Designing a nanobody against Cmr5

A surface that mixes hydrocarbon, charged groups and exposed backbone poses a chemical problem: a binder must bury the greasy parts without depriving the polar ones of partners. Our example is a site built from helices and the C-terminal tail of Cmr5, a CRISPR type III-B/RAMP module-associated protein from an Acidobacteriota bacterium.

Target sequence: MRNLAQKRARFALECVQEANRDLNETELEKFSSFAAGSPSVILQNGFGQALVFWLSKGKSRHLKVYDALGKWLKEQGFLKAFNADRRVELIEELCEMDQRKYLAAQKESLAFLEWYKRFANSNLGG

Starting nanobody: QVQLVESGGGLVQAGDSLRLSCAASGRTDDVQHMGWFRQAPGKERERVASIFPEFDYTDYADSVKGRFTISRDNAKRTLYLQMNTLKPEDTAVYYCAAKGEGGKTYWGQGTQVTVSS

Backbone model:
Amino acid sequence: MRNLAQKRARFALECVQEANRDLNETELEKFSSFAAGSPSVILQNGFGQALVFWLSKGKSRHLKVYDALGKWLKEQGFLKAFNADRRVELIEELCEMDQRKYLAAQKESLAFLEWYKRFANSNLGG
Amino acid sequence: QVQLVESGGGLVQAGDSLRLSCAASGRTDDVQHMGWFRQAPGKERERVASIFPEFDYTDYADSVKGRFTISRDNAKRTLYLQMNTLKPEDTAVYYCAAKGEGGKTYWGQGTQVTVSS
């Protein structure tokens, strides 16, 4: 039975490998670079602000990171639902969280992104 | 530095099996991600299979799922690709790849697999 840290890492790896399958070579280079900086965007701008920015930019690299966080937060019980067809619902749920739950979701997202960025920058290329 | 040497390629008939090997040497302690790629004449190189041994994670291209198996023998520092039920479409040069610390991808020289109908 895996503990939370192991589940977080495995889930992040699965999301990165999905991105590696979905994105072309040009977008993969941008994705790897964007993923590397993604925790800093949250730390510098705030969790909700980061998500709004990524959704508004809407390039494949932004949406891959956004969707990975949405799926993980849903898996961990922070969200009732996540659906890539209705991405704004993630932001709406965050707006309804009390401060304690919001900060916990932010902390978990940062922990997830540390694995996510590591795996995103482990791509074999080719 | 990491050196990769592939072996096990050859000419076989459709339906046959082959096992490719990739011997890794040098600074292999930091290698966390390894894989097999292939390139057929006139085509772009494509991913076949990859492995993150530390996480028991393997991934396969749709075209080889159920037929190919990637594995690693940590004691021998060797990566394997077991290729069953080979098809003419599998004809290609097969390359071993490994991602080392610092983000550099190391490639082997390639081994030819030819599957005749």

All structures and outcomes here come from computation, not from an assay. Residues are numbered sequentially along each chain, not by an antibody scheme. Mutations are always in the binder, and each design is built on and compared with the best so far, the incumbent.

Design 1. We begin with H33T, F52W, G100S and T105R together. In CDR1, His33 hydrogen-bonds to the backbone of target Ser122; in CDR2, Phe52 rests against target Leu13, Phe119 and Ser122. In CDR3, Gly100 has no lasting contact, while Thr105 bonds to the backbone of target Leu124. These changes increase the binder's predicted affinity, and all four are carried forward. Thr33 and Arg105 preserve the backbone bonds, Ser100 only grazes the target, and Trp52 meets target Leu13, Gln17, Phe119 and Asn123. The larger ring may cover this patch better, but no single mutation can take the credit.

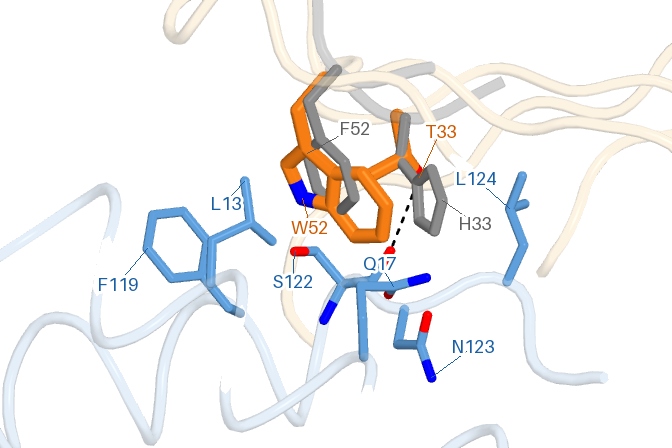
F52W and H33T near target Leu13, Phe119, Ser122 and Leu124, with old side chains gray, new ones orange and target residues blue. Only one of the repeated predictions is pictured each time, with dashes for its possible hydrogen bonds; only those that persist from model to model count as bonds in the text.

Design 2. F55Y adds a hydroxyl to a CDR2 ring that lies against target Ala9, Leu13, Trp115 and Phe119 and whose backbone bonds to target Arg10. Here is what it does in the model: it lowers affinity sharply. No reliable pose emerges. A hydroxyl may be hard to accommodate among these nonpolar groups, at least with the loop as it stands.

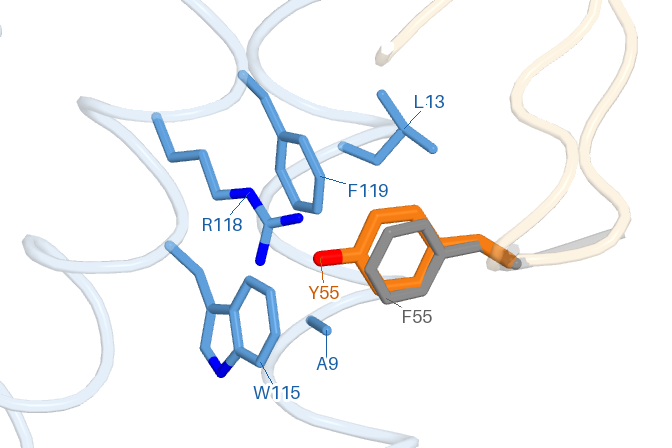
F55Y laid onto the incumbent's pose, near target Ala9, Leu13, Trp115 and Phe119.

Design 3. S100T adds a methyl to a CDR3 serine that just brushes target Asn121 and Ser122. Carrying it, the binder is expected to attach less firmly. Its placement becomes uncertain, and such faint contacts do not explain why.

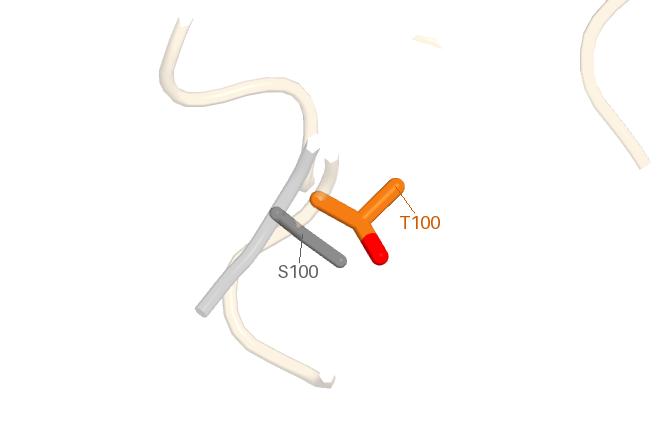
S100T, with no target residue close enough to be drawn.

Design 4. S100D puts a negative charge on the same peripheral position. It greatly weakens predicted binding, again without a dependable pose. Since threonine and aspartate are both larger than serine, the loop may simply have little room here.

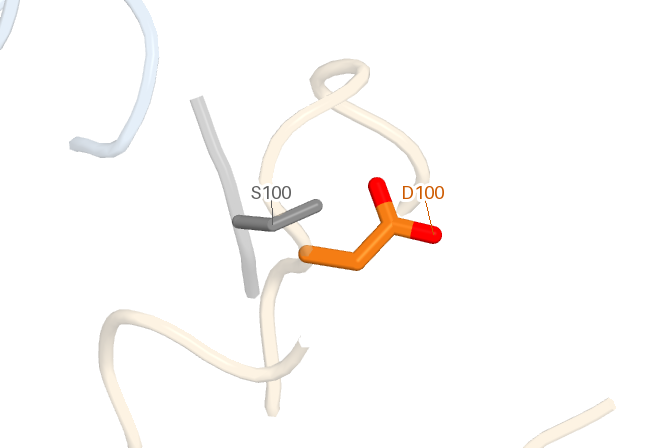
S100D, with no target residue near enough to show.

Design 5. D59Y replaces a CDR2 aspartate, which forms a salt bridge with target Arg21, with an aromatic ring. The change greatly decreases computed affinity, and the model cannot settle on a complex. Either the lost charge or the added bulk could be responsible.

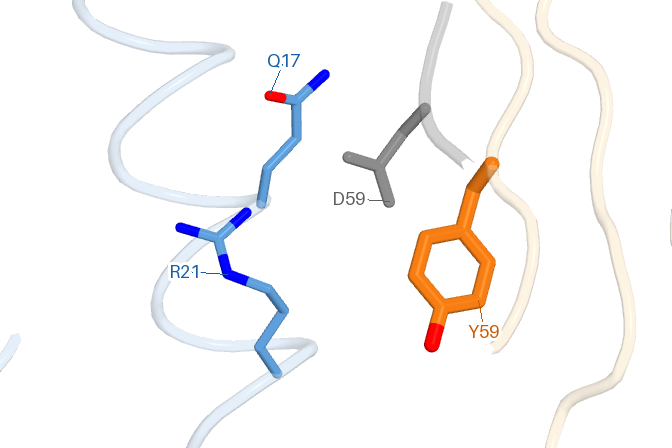
D59Y beside target Gln17 and Arg21.

Design 6. D59G removes that salt-bridging side chain altogether. The predicted effect is much lower affinity, with no trustworthy pose. Bulk cannot account for both losses, so the short, polar carboxylate itself probably matters. Asp59 stays.

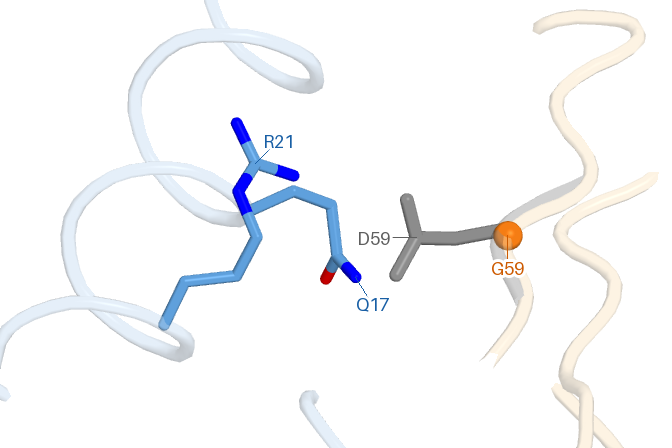
D59G laid onto the incumbent's pose, near target Gln17 and Arg21.

Design 7. Y57S shrinks a CDR2 residue whose ring lies across target Leu13, Glu14 and Gln17. With it, the binder is predicted to attach more firmly, and this becomes the incumbent. Ser57 hydrogen-bonds to target Gln17, binder Asp59 now touches that glutamine too, and binder Glu101 gains a salt bridge with target Arg118. Despite its contacts, the tyrosine may have kept the binder from seating well.

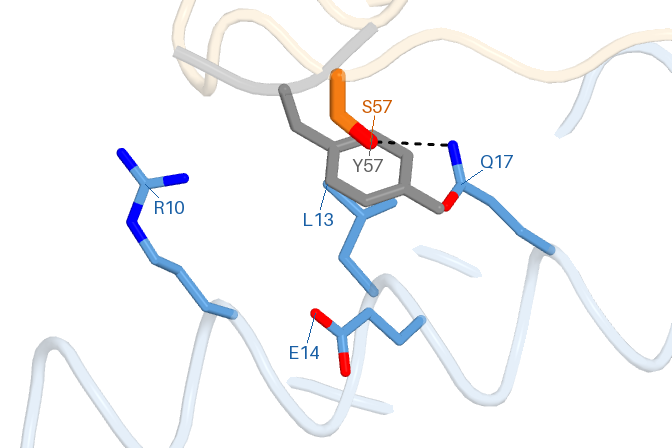
Y57S among target Arg10, Leu13, Glu14 and Gln17.

Design 8. G102D alters a CDR3 glycine that shares a backbone-to-backbone hydrogen bond with target Asn121. It weakens binding in the model. Asp102 finds no stable partner, binder Glu101 loses target Arg118, and binder Trp52 loses target Phe119. Glycine allows backbone angles that other residues resist, so the mutation may reshape the loop.

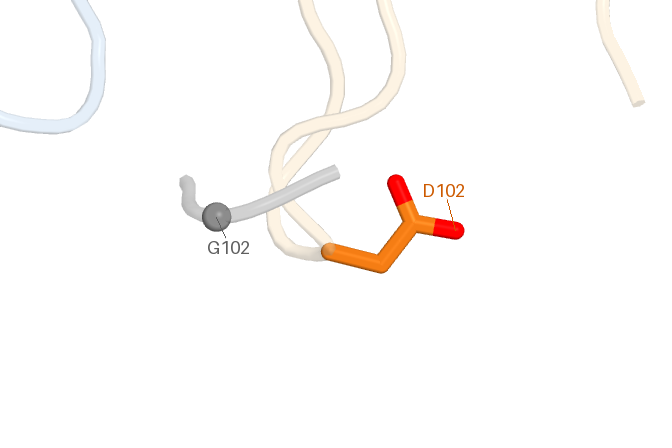
G102D with the old binder laid onto the new pose and no target residue close enough to be drawn.

Design 9. S57A removes the hydroxyl that bonds to target Gln17. This change increases predicted affinity, and Ala57 joins the incumbent. Its methyl sits against target Leu13, while the binder's framework Arg47 gains a salt bridge with target Glu25 and contacts with target Leu124 and Gly125. Binder Asp59, Gly102 and Arg105 give up their bonds to target Arg21, Asn121 and Glu25, respectively, so none of those pairings is indispensable. A small nonpolar group probably suits the leucine and lets the whole binder settle differently.

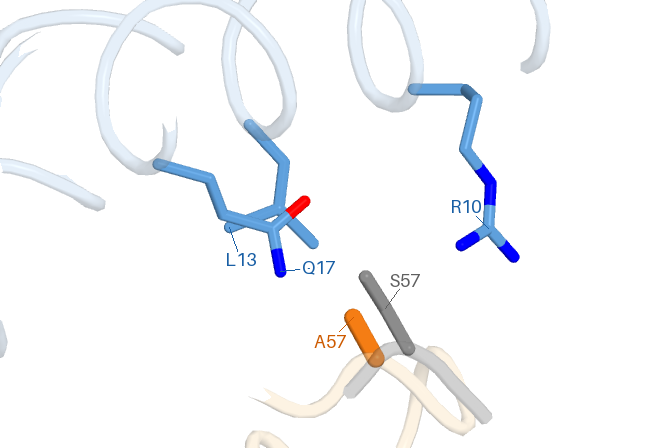
S57A near target Arg10, Leu13 and Gln17.

Design 10. F55Y returns, now with alanine at position 57 and with Phe55 touching target Ala9, Arg10, Leu13 and Phe119. This time the mutation keeps computed affinity about the same, and Phe55 is retained. Tyr55 holds the backbone bond to Arg10 and the contacts with Leu13 and Phe119. The smaller neighbor may leave space for the hydroxyl that design 2 lacked: a mutation's effect depends on its background.

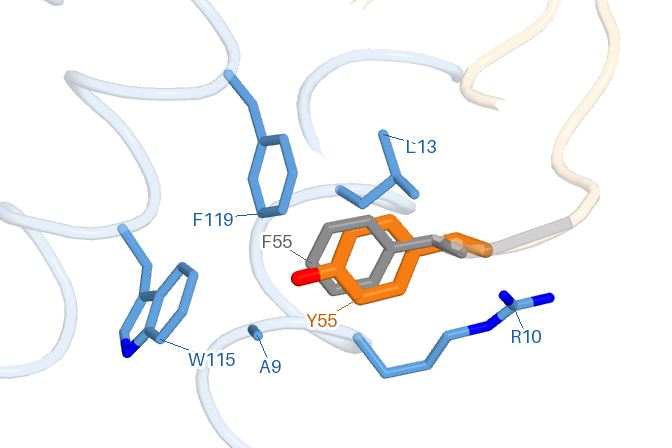
F55Y near target Ala9, Arg10, Leu13, Trp115 and Phe119.

Design 11. G35L adds a branched side chain at a CDR1 position that lightly touches target Leu124. Carrying it, the binder is expected to attach far less firmly, and no convincing pose is found. The leucine may crowd the space that Leu124 occupies, or disturb the nanobody's own packing.

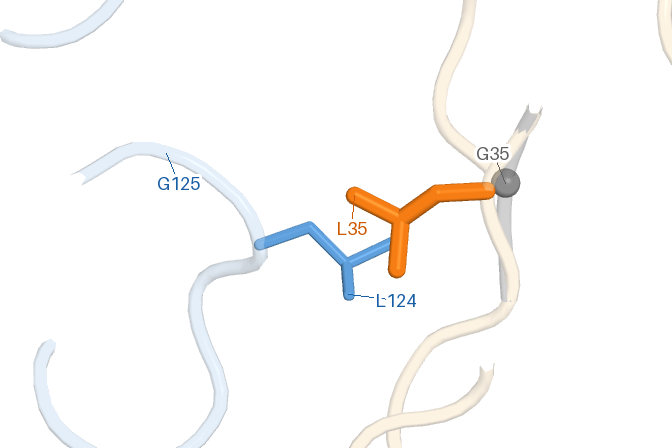
G35L laid onto the incumbent's pose, beside target Leu124 and Gly125.

Design 12. A57T enlarges the alanine that touches target Leu13. It severely weakens predicted binding. Thr57 still reaches Leu13, but binder Arg47 loses target Glu25 and Leu124, and the bonds given up by binder Asp59, Gly102 and Arg105 in design 9 return. The branched side chain seems to push the binder back toward its earlier seating.

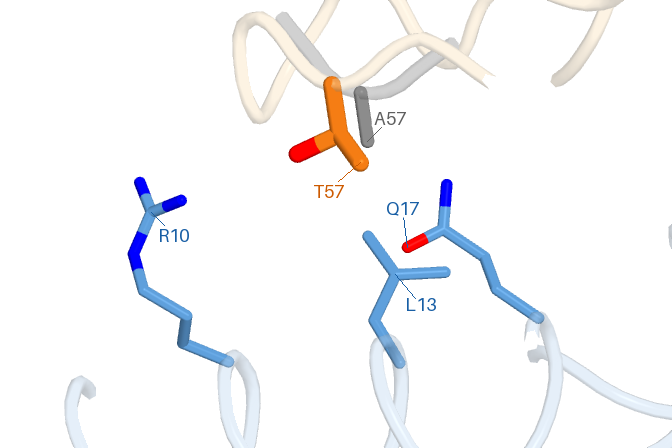
A57T near target Arg10, Leu13 and Gln17.

Design 13. W52R, A57P, D59Y and K99E arrive together. Trp52 covers target Leu13, Val16, Phe119 and Asn123, Ala57 touches target Leu13, and Asp59 now hydrogen-bonds to target Asn20. In CDR3, Lys99 bonds to the backbone of target Asn121 and Asn123. The set greatly decreases modelled affinity and leaves the pose unresolved. Charge on a greasy patch, a constrained backbone and lost hydrogen bonds are all plausible causes that we cannot separate.

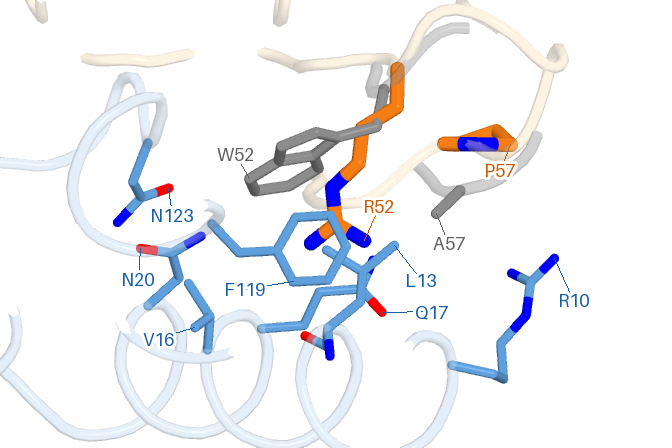
W52R and A57P laid onto the incumbent's pose, near target Leu13, Val16, Gln17 and Phe119.

Design 14. W52V changes only the tryptophan, which spans that same patch and also hydrogen-bonds to target Ser122. Here the prediction is a steep fall in affinity. Val52 reaches only target Leu13, and binder Arg47 again loses target Glu25 and Leu124. Being nonpolar is apparently not enough; the position seems to need the ring's breadth, and perhaps its NH donor.

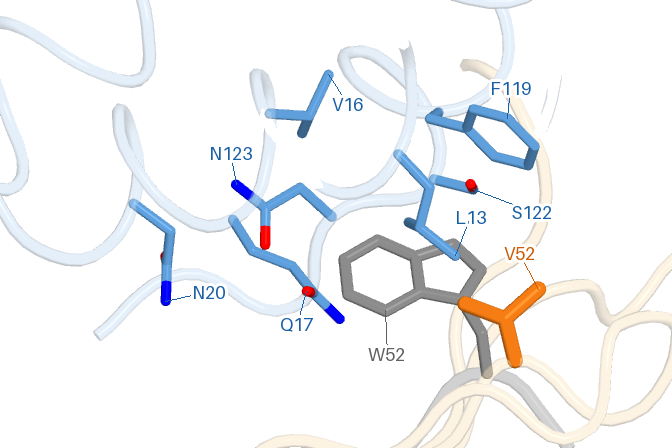
W52V amid target Leu13, Val16, Phe119, Ser122 and Asn123.

Design 15. T33S, S50L, F55K and R105N are combined. Thr33 and Arg105 bond to the backbone of target Ser122 and Leu124, respectively, Ser50 in CDR2 skims target Leu124, and Phe55 sits by target Leu13 and Phe119. With these mutations, the binder is predicted to attach much less firmly, and it has no well-defined pose. Lysine on nonpolar surface next to target Arg10 is a chemical suspect, but any of the four could contribute.

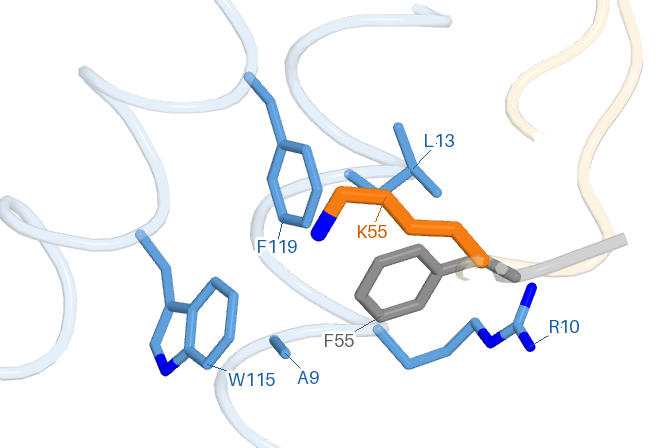
F55K laid onto the incumbent's pose, near target Ala9, Arg10, Leu13, Trp115 and Phe119.

Design 16. A57L puts a larger hydrocarbon where alanine meets target Leu13. It greatly weakens computed binding. Leu57 makes only glancing contact with target Arg10 and Leu13, and binder Arg47 loses target Glu25, Leu124 and Gly125. With tyrosine, serine, threonine and leucine all trailing alanine, small size appears to matter more here than greasiness.

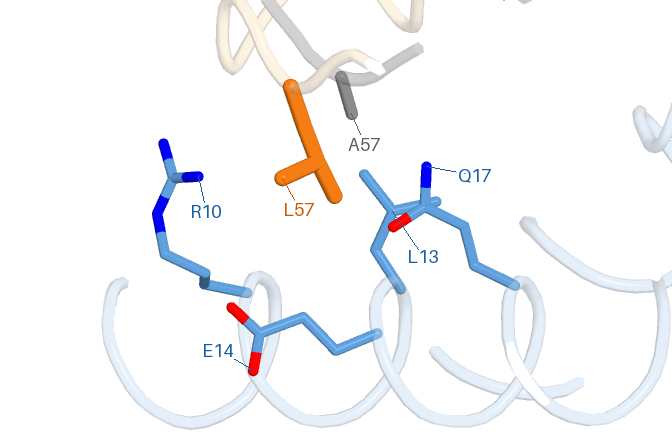
A57L near target Arg10, Leu13, Glu14 and Gln17.

The best design overall is design 9, which carries H33T, F52W, Y57A, G100S and T105R. It is predicted to bind far better than the starting nanobody, and its interface is modelled with confidence.

Final nanobody: QVQLVESGGGLVQAGDSLRLSCAASGRTDDVQTMGWFRQAPGKERERVASIWPEFDATDYADSVKGRFTISRDNAKRTLYLQMNTLKPEDTAVYYCAAKSEGGKRYWGQGTQVTVSS

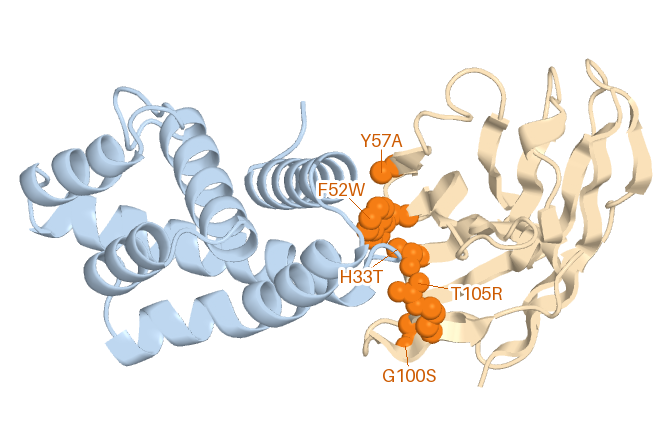
The final complex, with the target pale blue, the binder pale orange and the side chains that differ from the start as orange spheres.

What does this target want from a binder? The predictions favor broad aromatic side chains over target Leu13 and Phe119, namely tryptophan at binder position 52 and phenylalanine at 55, with a small alanine beside them at 57. Tyrosine at 55 offers no gain and is tolerated only in the alanine background. Binder position 59 does best with aspartate, which ends up beside target Gln17 and Asn20.

Along the target's tail, the favored design has binder Thr33, Lys99 and Arg105 hydrogen-bonding to the backbone from Asn121 to Leu124, and binder Phe37 against target Leu124. Binder Arg47 and Glu101 pair with target Glu25 and Arg118. None of these six binder residues is tested alone, so their roles are inferred from the modelled contacts.

The predictions argue against shrinking Trp52 to valine, replacing Asp59 with tyrosine or glycine, and adding bulk at binder Gly35, Ala57, Ser100 or Gly102. Even a position that scarcely meets the target may need to stay small.